The target was a cold-shock protein from Planococcaceae: MSDEVLSGEGKVKWFDGDKGYGYITAPDGEEFFVETISINMDLGVLVPGQEVKFNIVEGNPERERIATNVTMKF

The starting antibody Fv, numbered sequentially along each chain, was: VH: QVQLVQSGAEVKKPGASVKVSCKAFGYTFTSNEIHWVRQAPGQGLEWVGWIPPRNGYTNYAQKFQGRVTMTRDTSISTAYMELSRLRSDDTAVYYCARGQRRRLALGIWGQGTMVTVSS VL: DIQMTQSPSSVSASVGDRVTIACRASESIGDDLNWYQQRPGKAPQLLIYAASTLESGVPSRFSGSGSGTDFTLTINSLQPEDFATYYCQQDLPPPWTFGGGTKLEIK

Folding the sequences together gives this model.
């Protein structure tokens, strides 16, 4: 029985702080949708090029995955 | 399989509004984005805007701000683009399009809807 | 907004020729560059994404290269079905702007 939390790393592609969403690009080129609510409170906002790590949630199984609990990668 | 089917051609007078529909098949609509792209006769492609996945907080190209509204009805898997205060240079084919799996690149396109604005 | 400039605006070529189409972004977009083919009367079709990755089902005679601001679409050994208009598009930040297009005509 699997209860593993999927995780990933990537760079912020863009983030619109006013509209509350953006995308992260992983090293393999996958693009993850990210919303303001999914950004760790300590990080605050995302800026382009920022290296991050995150948990992965399947959004639409035929389409895209979503980044949650986004934090800065050191 | 996955396809987008758009409403039929429209002929409008200047000052009117048009609402184009885009019905999705073959995937779960509620979490997906829809882009709208137009093409005036003999001209290139022009991005109009999109409705993003999940939060629905739309983003429009600057020249359409205040005149375009993009919505969706998830119960019938349909996206809409409404353009108001039409003028003759809004005459174009309007496409809806969607990114492909795990990419923003527009891999799936509707057949297009011709909107003609003439006085 | 990021401006995308394509050149040439049109090109005449023969079946079997090699053709190169250029696309330039007004600021760096990394490899966030897509190429589309549009045949007369049809919707556009995705050819290449991420500057150089062929979409599934696209013939290997198509290739893309470049990064940053300068990108190239190359078609080796043109076929009759390749006579169409080609568009580049950046998909880094919105608005996701297109180039002006390059019409490839039969000589």

None of these binders was made or tested, so all structures and binding effects are predictions.

## Mutant 1

The variant with heavy-chain N55Y and light-chain P94E showed greatly reduced predicted binding. In the starting design, light-chain P94 rested against target W14, while heavy-chain N55 only grazed target K19, G20, Y21 and E35. The mutant could not be placed reliably on the target. A charged glutamate is plausibly a poor partner for a tryptophan ring, although the bulky tyrosine may also have mattered. The starting design remained the parent.

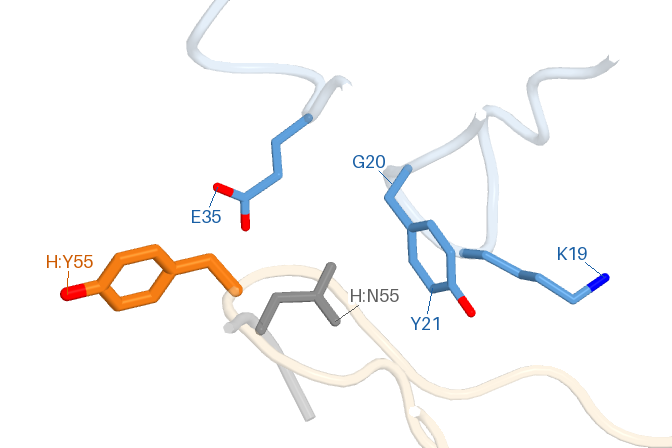
Heavy-chain N55Y is shown near target K19, G20, Y21 and E35, with the old side chain gray, the new one orange and target residues blue. Only one of the repeated predictions is pictured each time, with dashes for its possible hydrogen bonds; the text follows the consensus of the predictions, so the two can differ.

## Mutant 2

The binder was next modified through heavy-chain R103N/L104F, and its predicted affinity fell. Heavy-chain R103 had hydrogen-bonded to the backbone of target G29, and heavy-chain L104 had sat against target Y23 and E31. The shorter asparagine may have failed to reach G29, or the rigid phenylalanine may have fitted poorly. With no dependable model of the complex, the cause stayed open.

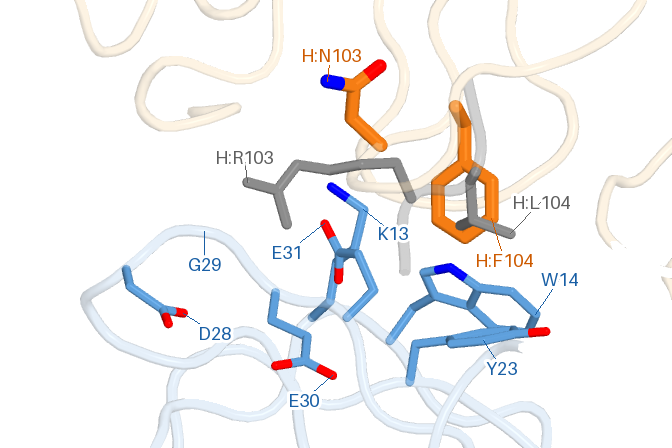
Heavy-chain R103N/L104F is shown with target residues including Y23, G29 and E31.

## Mutant 3

When heavy-chain R98E/G99Q went into the binder, predicted affinity held about level. The new glutamate replaced a like-charge pairing with target R63 by a salt bridge, and the glutamine made only light contact. Elsewhere, heavy-chain W50 lost its packing against target W14, and heavy-chain L104 lost its backbone hydrogen bond to target E31. Gains and losses may have cancelled, and the parent was kept.

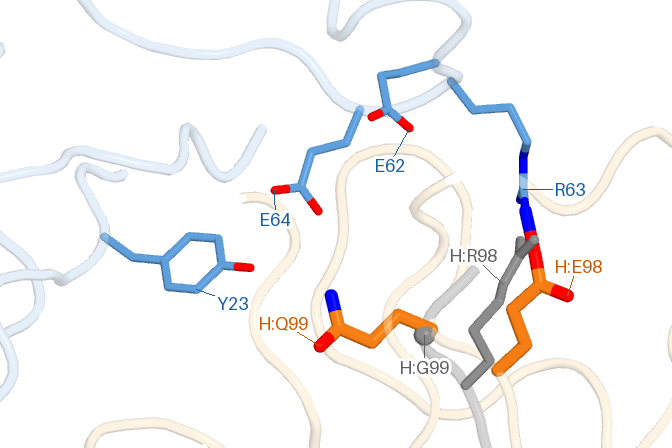
Heavy-chain R98E/G99Q is shown near target Y23, E62, R63 and E64.

## Mutant 4

Heavy-chain N59T/L104H behaved as an improved binder in the predictions and became the parent. At heavy-chain 59, a loosely engaged asparagine gave way to a threonine that packed against target K19 and hydrogen-bonded to target Y21. The histidine kept leucine's packing against target Y23 and E31, but bonded to E31 through its side chain instead of its backbone. A ring that also donates a hydrogen bond seems suited to this aromatic and acidic patch, though either substitution could have driven the gain.

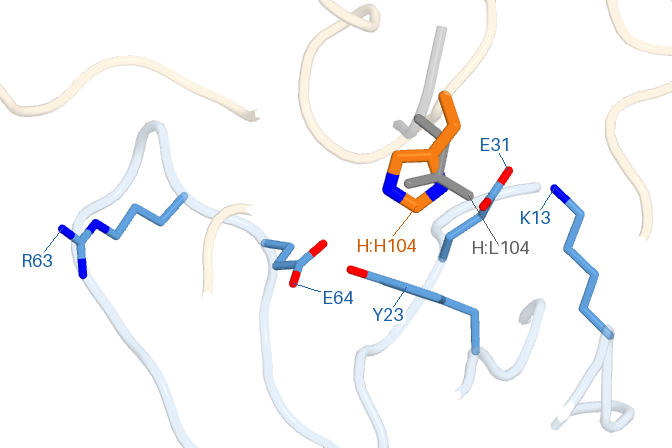
Heavy-chain L104H is shown with target residues including K13, Y23 and E31.

## Mutant 5

The heavy-chain P52L/H104Y variant showed weaker predicted binding than its parent. Leucine contacted target F33 but gave up the proline's packing against target Y21. Tyrosine lay against target K13, Y23 and E31, but lacked the histidine's hydrogen bond to E31. The new packing may not have made up for those losses.

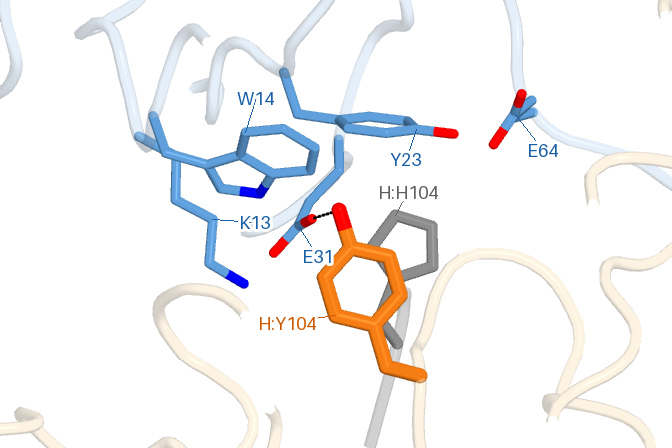
Heavy-chain H104Y is shown with target residues including K13, Y23 and E31.

## Mutant 6

With heavy-chain P52I/R101P, computed affinity rose, and both substitutions were carried forward. Where heavy-chain P52 had packed only against target Y21, isoleucine reached target Y21, Y23 and F33 together. A branched hydrocarbon side chain is a natural match for such an aromatic cluster. That fit may have outweighed the cost at heavy-chain 101, where proline gave up a salt bridge to target E62 and a hydrogen bond to the backbone of target P61. The proline could also have helped by stiffening its loop.

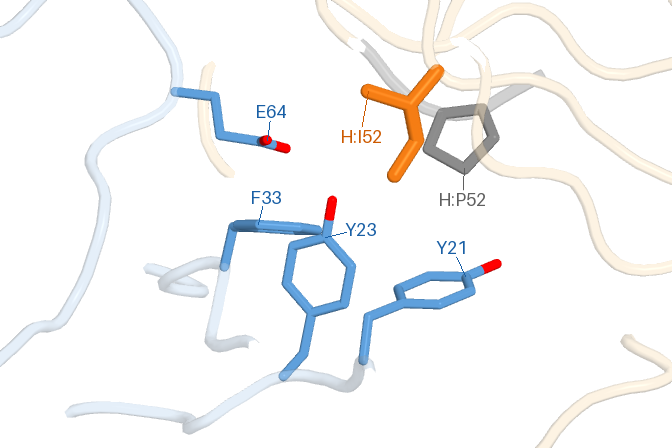
Heavy-chain P52I is shown with target Y21, Y23, F33 and E64.

## Mutant 7

When light-chain D32I/P94L was introduced, predicted affinity fell sharply. The isoleucine removed a negative charge near target E31, which looked helpful on paper, while the leucine replaced the proline lying against target W14. No trustworthy binding arrangement emerged. Together with mutant 1, this suggested that proline's shape or rigidity mattered there more than hydrophobicity alone.

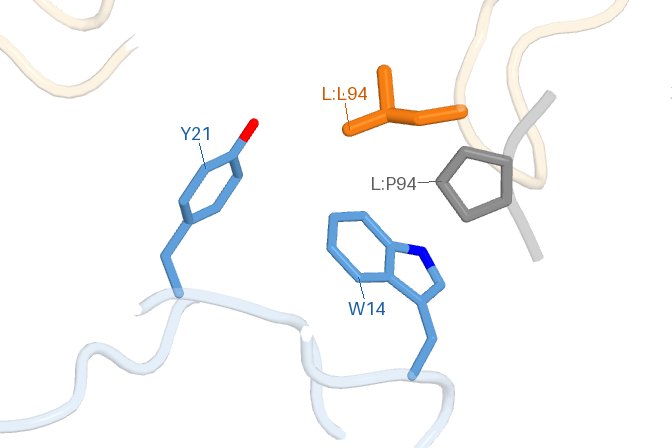
Light-chain P94L is shown beside target W14 and Y21.

## Mutant 8

The mutant combining heavy-chain L106I with light-chain L92M was predicted to be a better binder and became the parent. Neither residue at heavy-chain 106 touched the target consistently. The methionine only brushed target K13 and W14, whereas leucine had packed against K13. Light-chain D91 gained a salt bridge to target K13, but also came near the like-charged target E31. The direct contacts did not explain the gain, which may have been indirect.

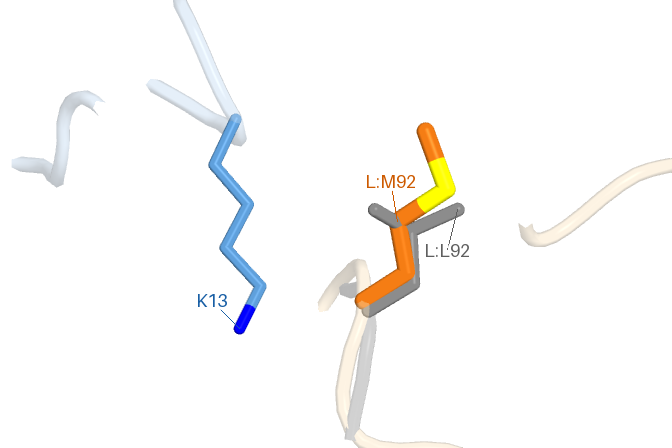
Light-chain L92M is shown beside target K13.

## Mutant 9

The heavy-chain S31D/R102Y variant showed reduced binding in the predictions. Heavy-chain R102 had formed a salt bridge with target E30 and hydrogen bonds to the target backbone at E31, P61 and R63. Tyrosine traded that network for glancing contacts. The aspartate kept serine's packing but put a negative charge beside target E62. Both substitutions made the binder less positive along an acidic stretch, so either could have hurt.

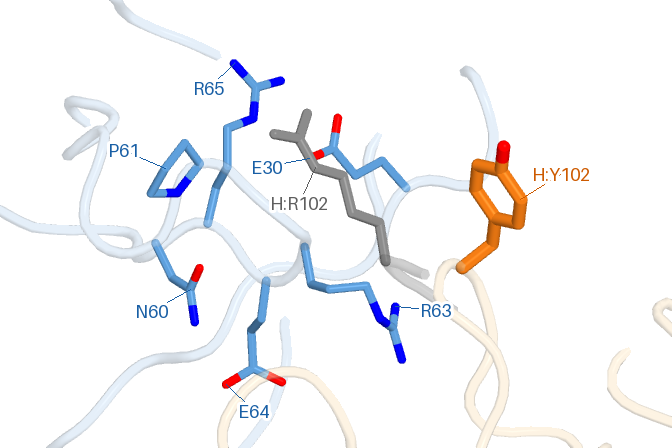
Heavy-chain R102Y is shown with target residues including E30, P61, R63 and R65.

## Mutant 10

The binder was modified through light-chain M92E/P94V, and its expected affinity dropped steeply. The methionine had only skimmed target K13 and W14, while the proline had sat against W14. Glutamate might in principle pair with K13, but the modelled complex was too uncertain to show new contacts. Loss of the proline was again a plausible cause.

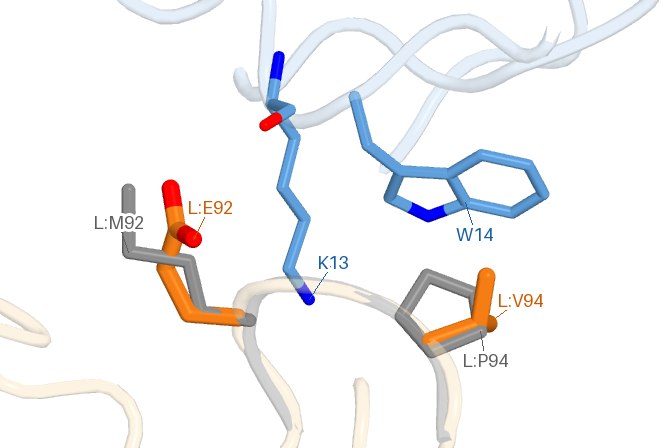
Light-chain M92E/P94V is laid onto the parent's pose beside target K13 and W14.

## Mutant 11

When heavy-chain S31K and light-chain P94D went in, predicted affinity fell far below the parent's. The serine had fitted against target E62 and R63, so a lysine there would face both an opposite and a like charge. Aspartate would put a charge where proline had met target W14. The mutant had no reliable placement, so these explanations remained guesses.

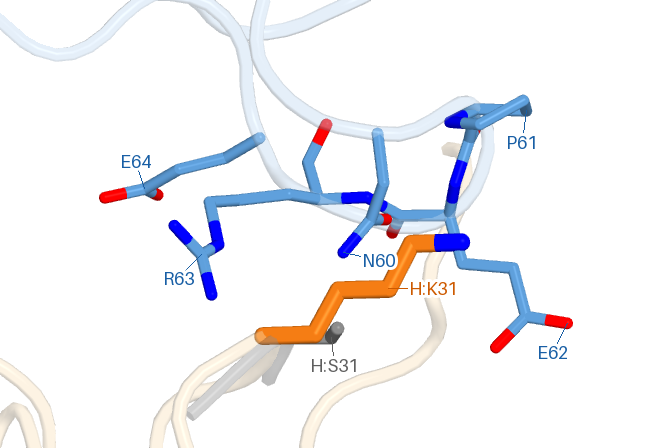
Heavy-chain S31K is laid onto the parent's pose beside target N60 through E64.

## Mutant 12

Heavy-chain N55P/T59N behaved as a severely compromised binder in the predictions. The restored asparagine actually gained contacts, hydrogen-bonding to target D16 as well as Y21, and heavy-chain 55 grazed target F33 before and after. However, heavy-chain R54 lost its packing against target E64 and I66, and heavy-chain T58 lost its backbone hydrogen bond to target Y21. Proline restricts the backbone and may have distorted this loop, CDR-H2.

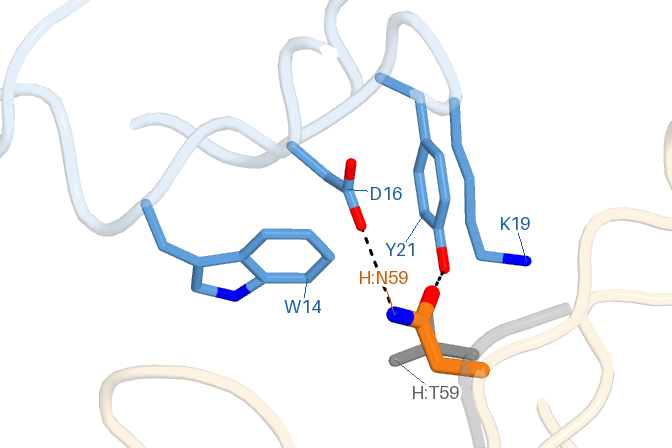
Heavy-chain T59N is shown with target W14, D16, K19 and Y21.

## Mutant 13

The heavy-chain N55P/H104L variant showed much weaker predicted binding. Leucine packed against target K13, Y23 and E31 without the histidine's hydrogen bond. The proline again made little contact, while its neighbour, heavy-chain R54, lost both its packing and its salt bridge with target E64. Two large losses sharing N55P suggested that a residue can matter through loop shape while hardly meeting the target.

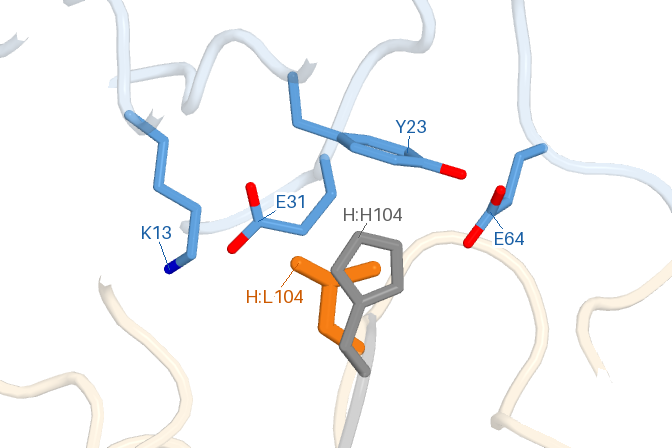
Heavy-chain H104L is shown with target K13, Y23, E31 and E64.

## Mutant 14

With heavy-chain N32H/T58W, modelled affinity rose, and this mutant became the parent. The threonine had used its backbone to hydrogen-bond to target K19 and Y21. Tryptophan kept the Y21 bond and exchanged the other for packing against K19, whose long, positively charged side chain can lie favorably along an aromatic ring. The histidine lightly touched target E62, where asparagine had made no lasting contact. Either substitution may have contributed.

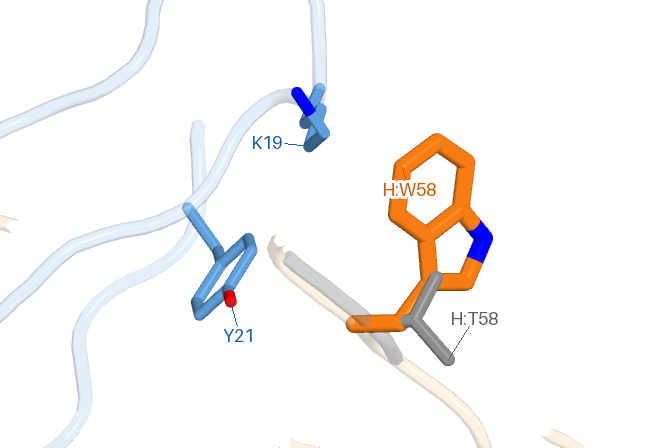
Heavy-chain T58W is shown beside target K19 and Y21.

## Mutant 15

When heavy-chain R54L and light-chain M92W were introduced, predicted affinity fell sharply. The arginine had packed against target R63, E64 and I66 and formed a salt bridge with E64. Leucine retained only the R63 packing, so relieving the like-charge pairing with R63 apparently did not compensate. The tryptophan settled against target K13, while light-chain D91 lost its salbridge to that lysine and heavy-chain H104 lost its hydrogen bond to target E31.

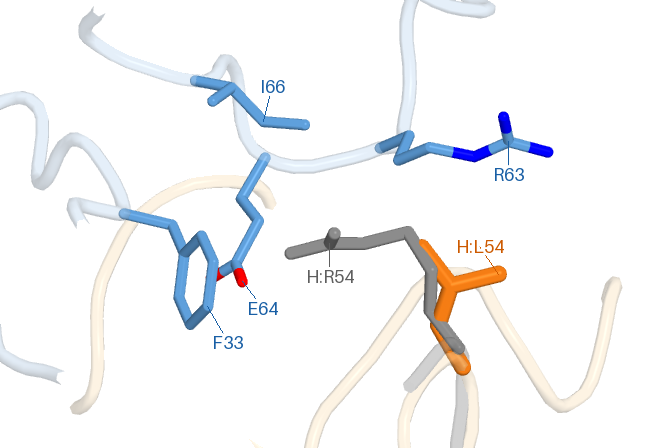
Heavy-chain R54L is shown with target F33, R63, E64 and I66.

## What the predictions favor

The best design was mutant 14, with a confidently modelled interface and far better predicted binding than the start. It carried heavy-chain N32H/P52I/T58W/N59T/R101P/L104H/L106I and light-chain L92M.

Its sequence was: VH: QVQLVQSGAEVKKPGASVKVSCKAFGYTFTSHEIHWVRQAPGQGLEWVGWIIPRNGYWTYAQKFQGRVTMTRDTSISTAYMELSRLRSDDTAVYYCARGQPRRHAIGIWGQGTMVTVSS VL: DIQMTQSPSSVSASVGDRVTIACRASESIGDDLNWYQQRPGKAPQLLIYAASTLESGVPSRFSGSGSGTDFTLTINSLQPEDFATYYCQQDMPPPWTFGGGTKLEIK

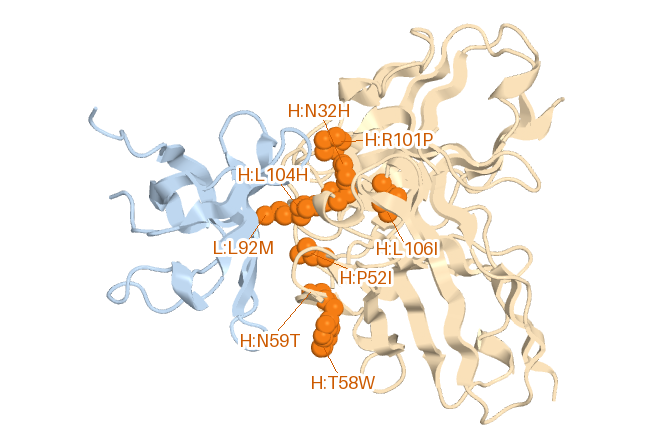
The final complex is shown with the target pale blue, the binder pale orange and the side chains that differ from the start as orange spheres.

Because substitutions came in pairs, each positional preference is an inference. The predictions favor covering the target's aromatic residues: light-chain P94 and W96 against target W14, heavy-chain W50 and Y57 around target Y21, and a branched hydrophobic isoleucine at heavy-chain 52 spanning target Y21, Y23 and F33. They also favor an aromatic ring at heavy-chain 58 against target K19, with hydrogen bonds from heavy-chain T59 to target Y21 and from heavy-chain H104 to target E31.

Around that core, they favor complementary charges, pairing heavy-chain R54 with target E64, heavy-chain R102 with target E30, and light-chain D91 with target K13, while heavy-chain R103 holds the target backbone at D28 and G29. They argue against removing those arginines, giving up the side-chain hydrogen bond at heavy-chain 104, putting proline at heavy-chain 55 and, most consistently, replacing light-chain P94.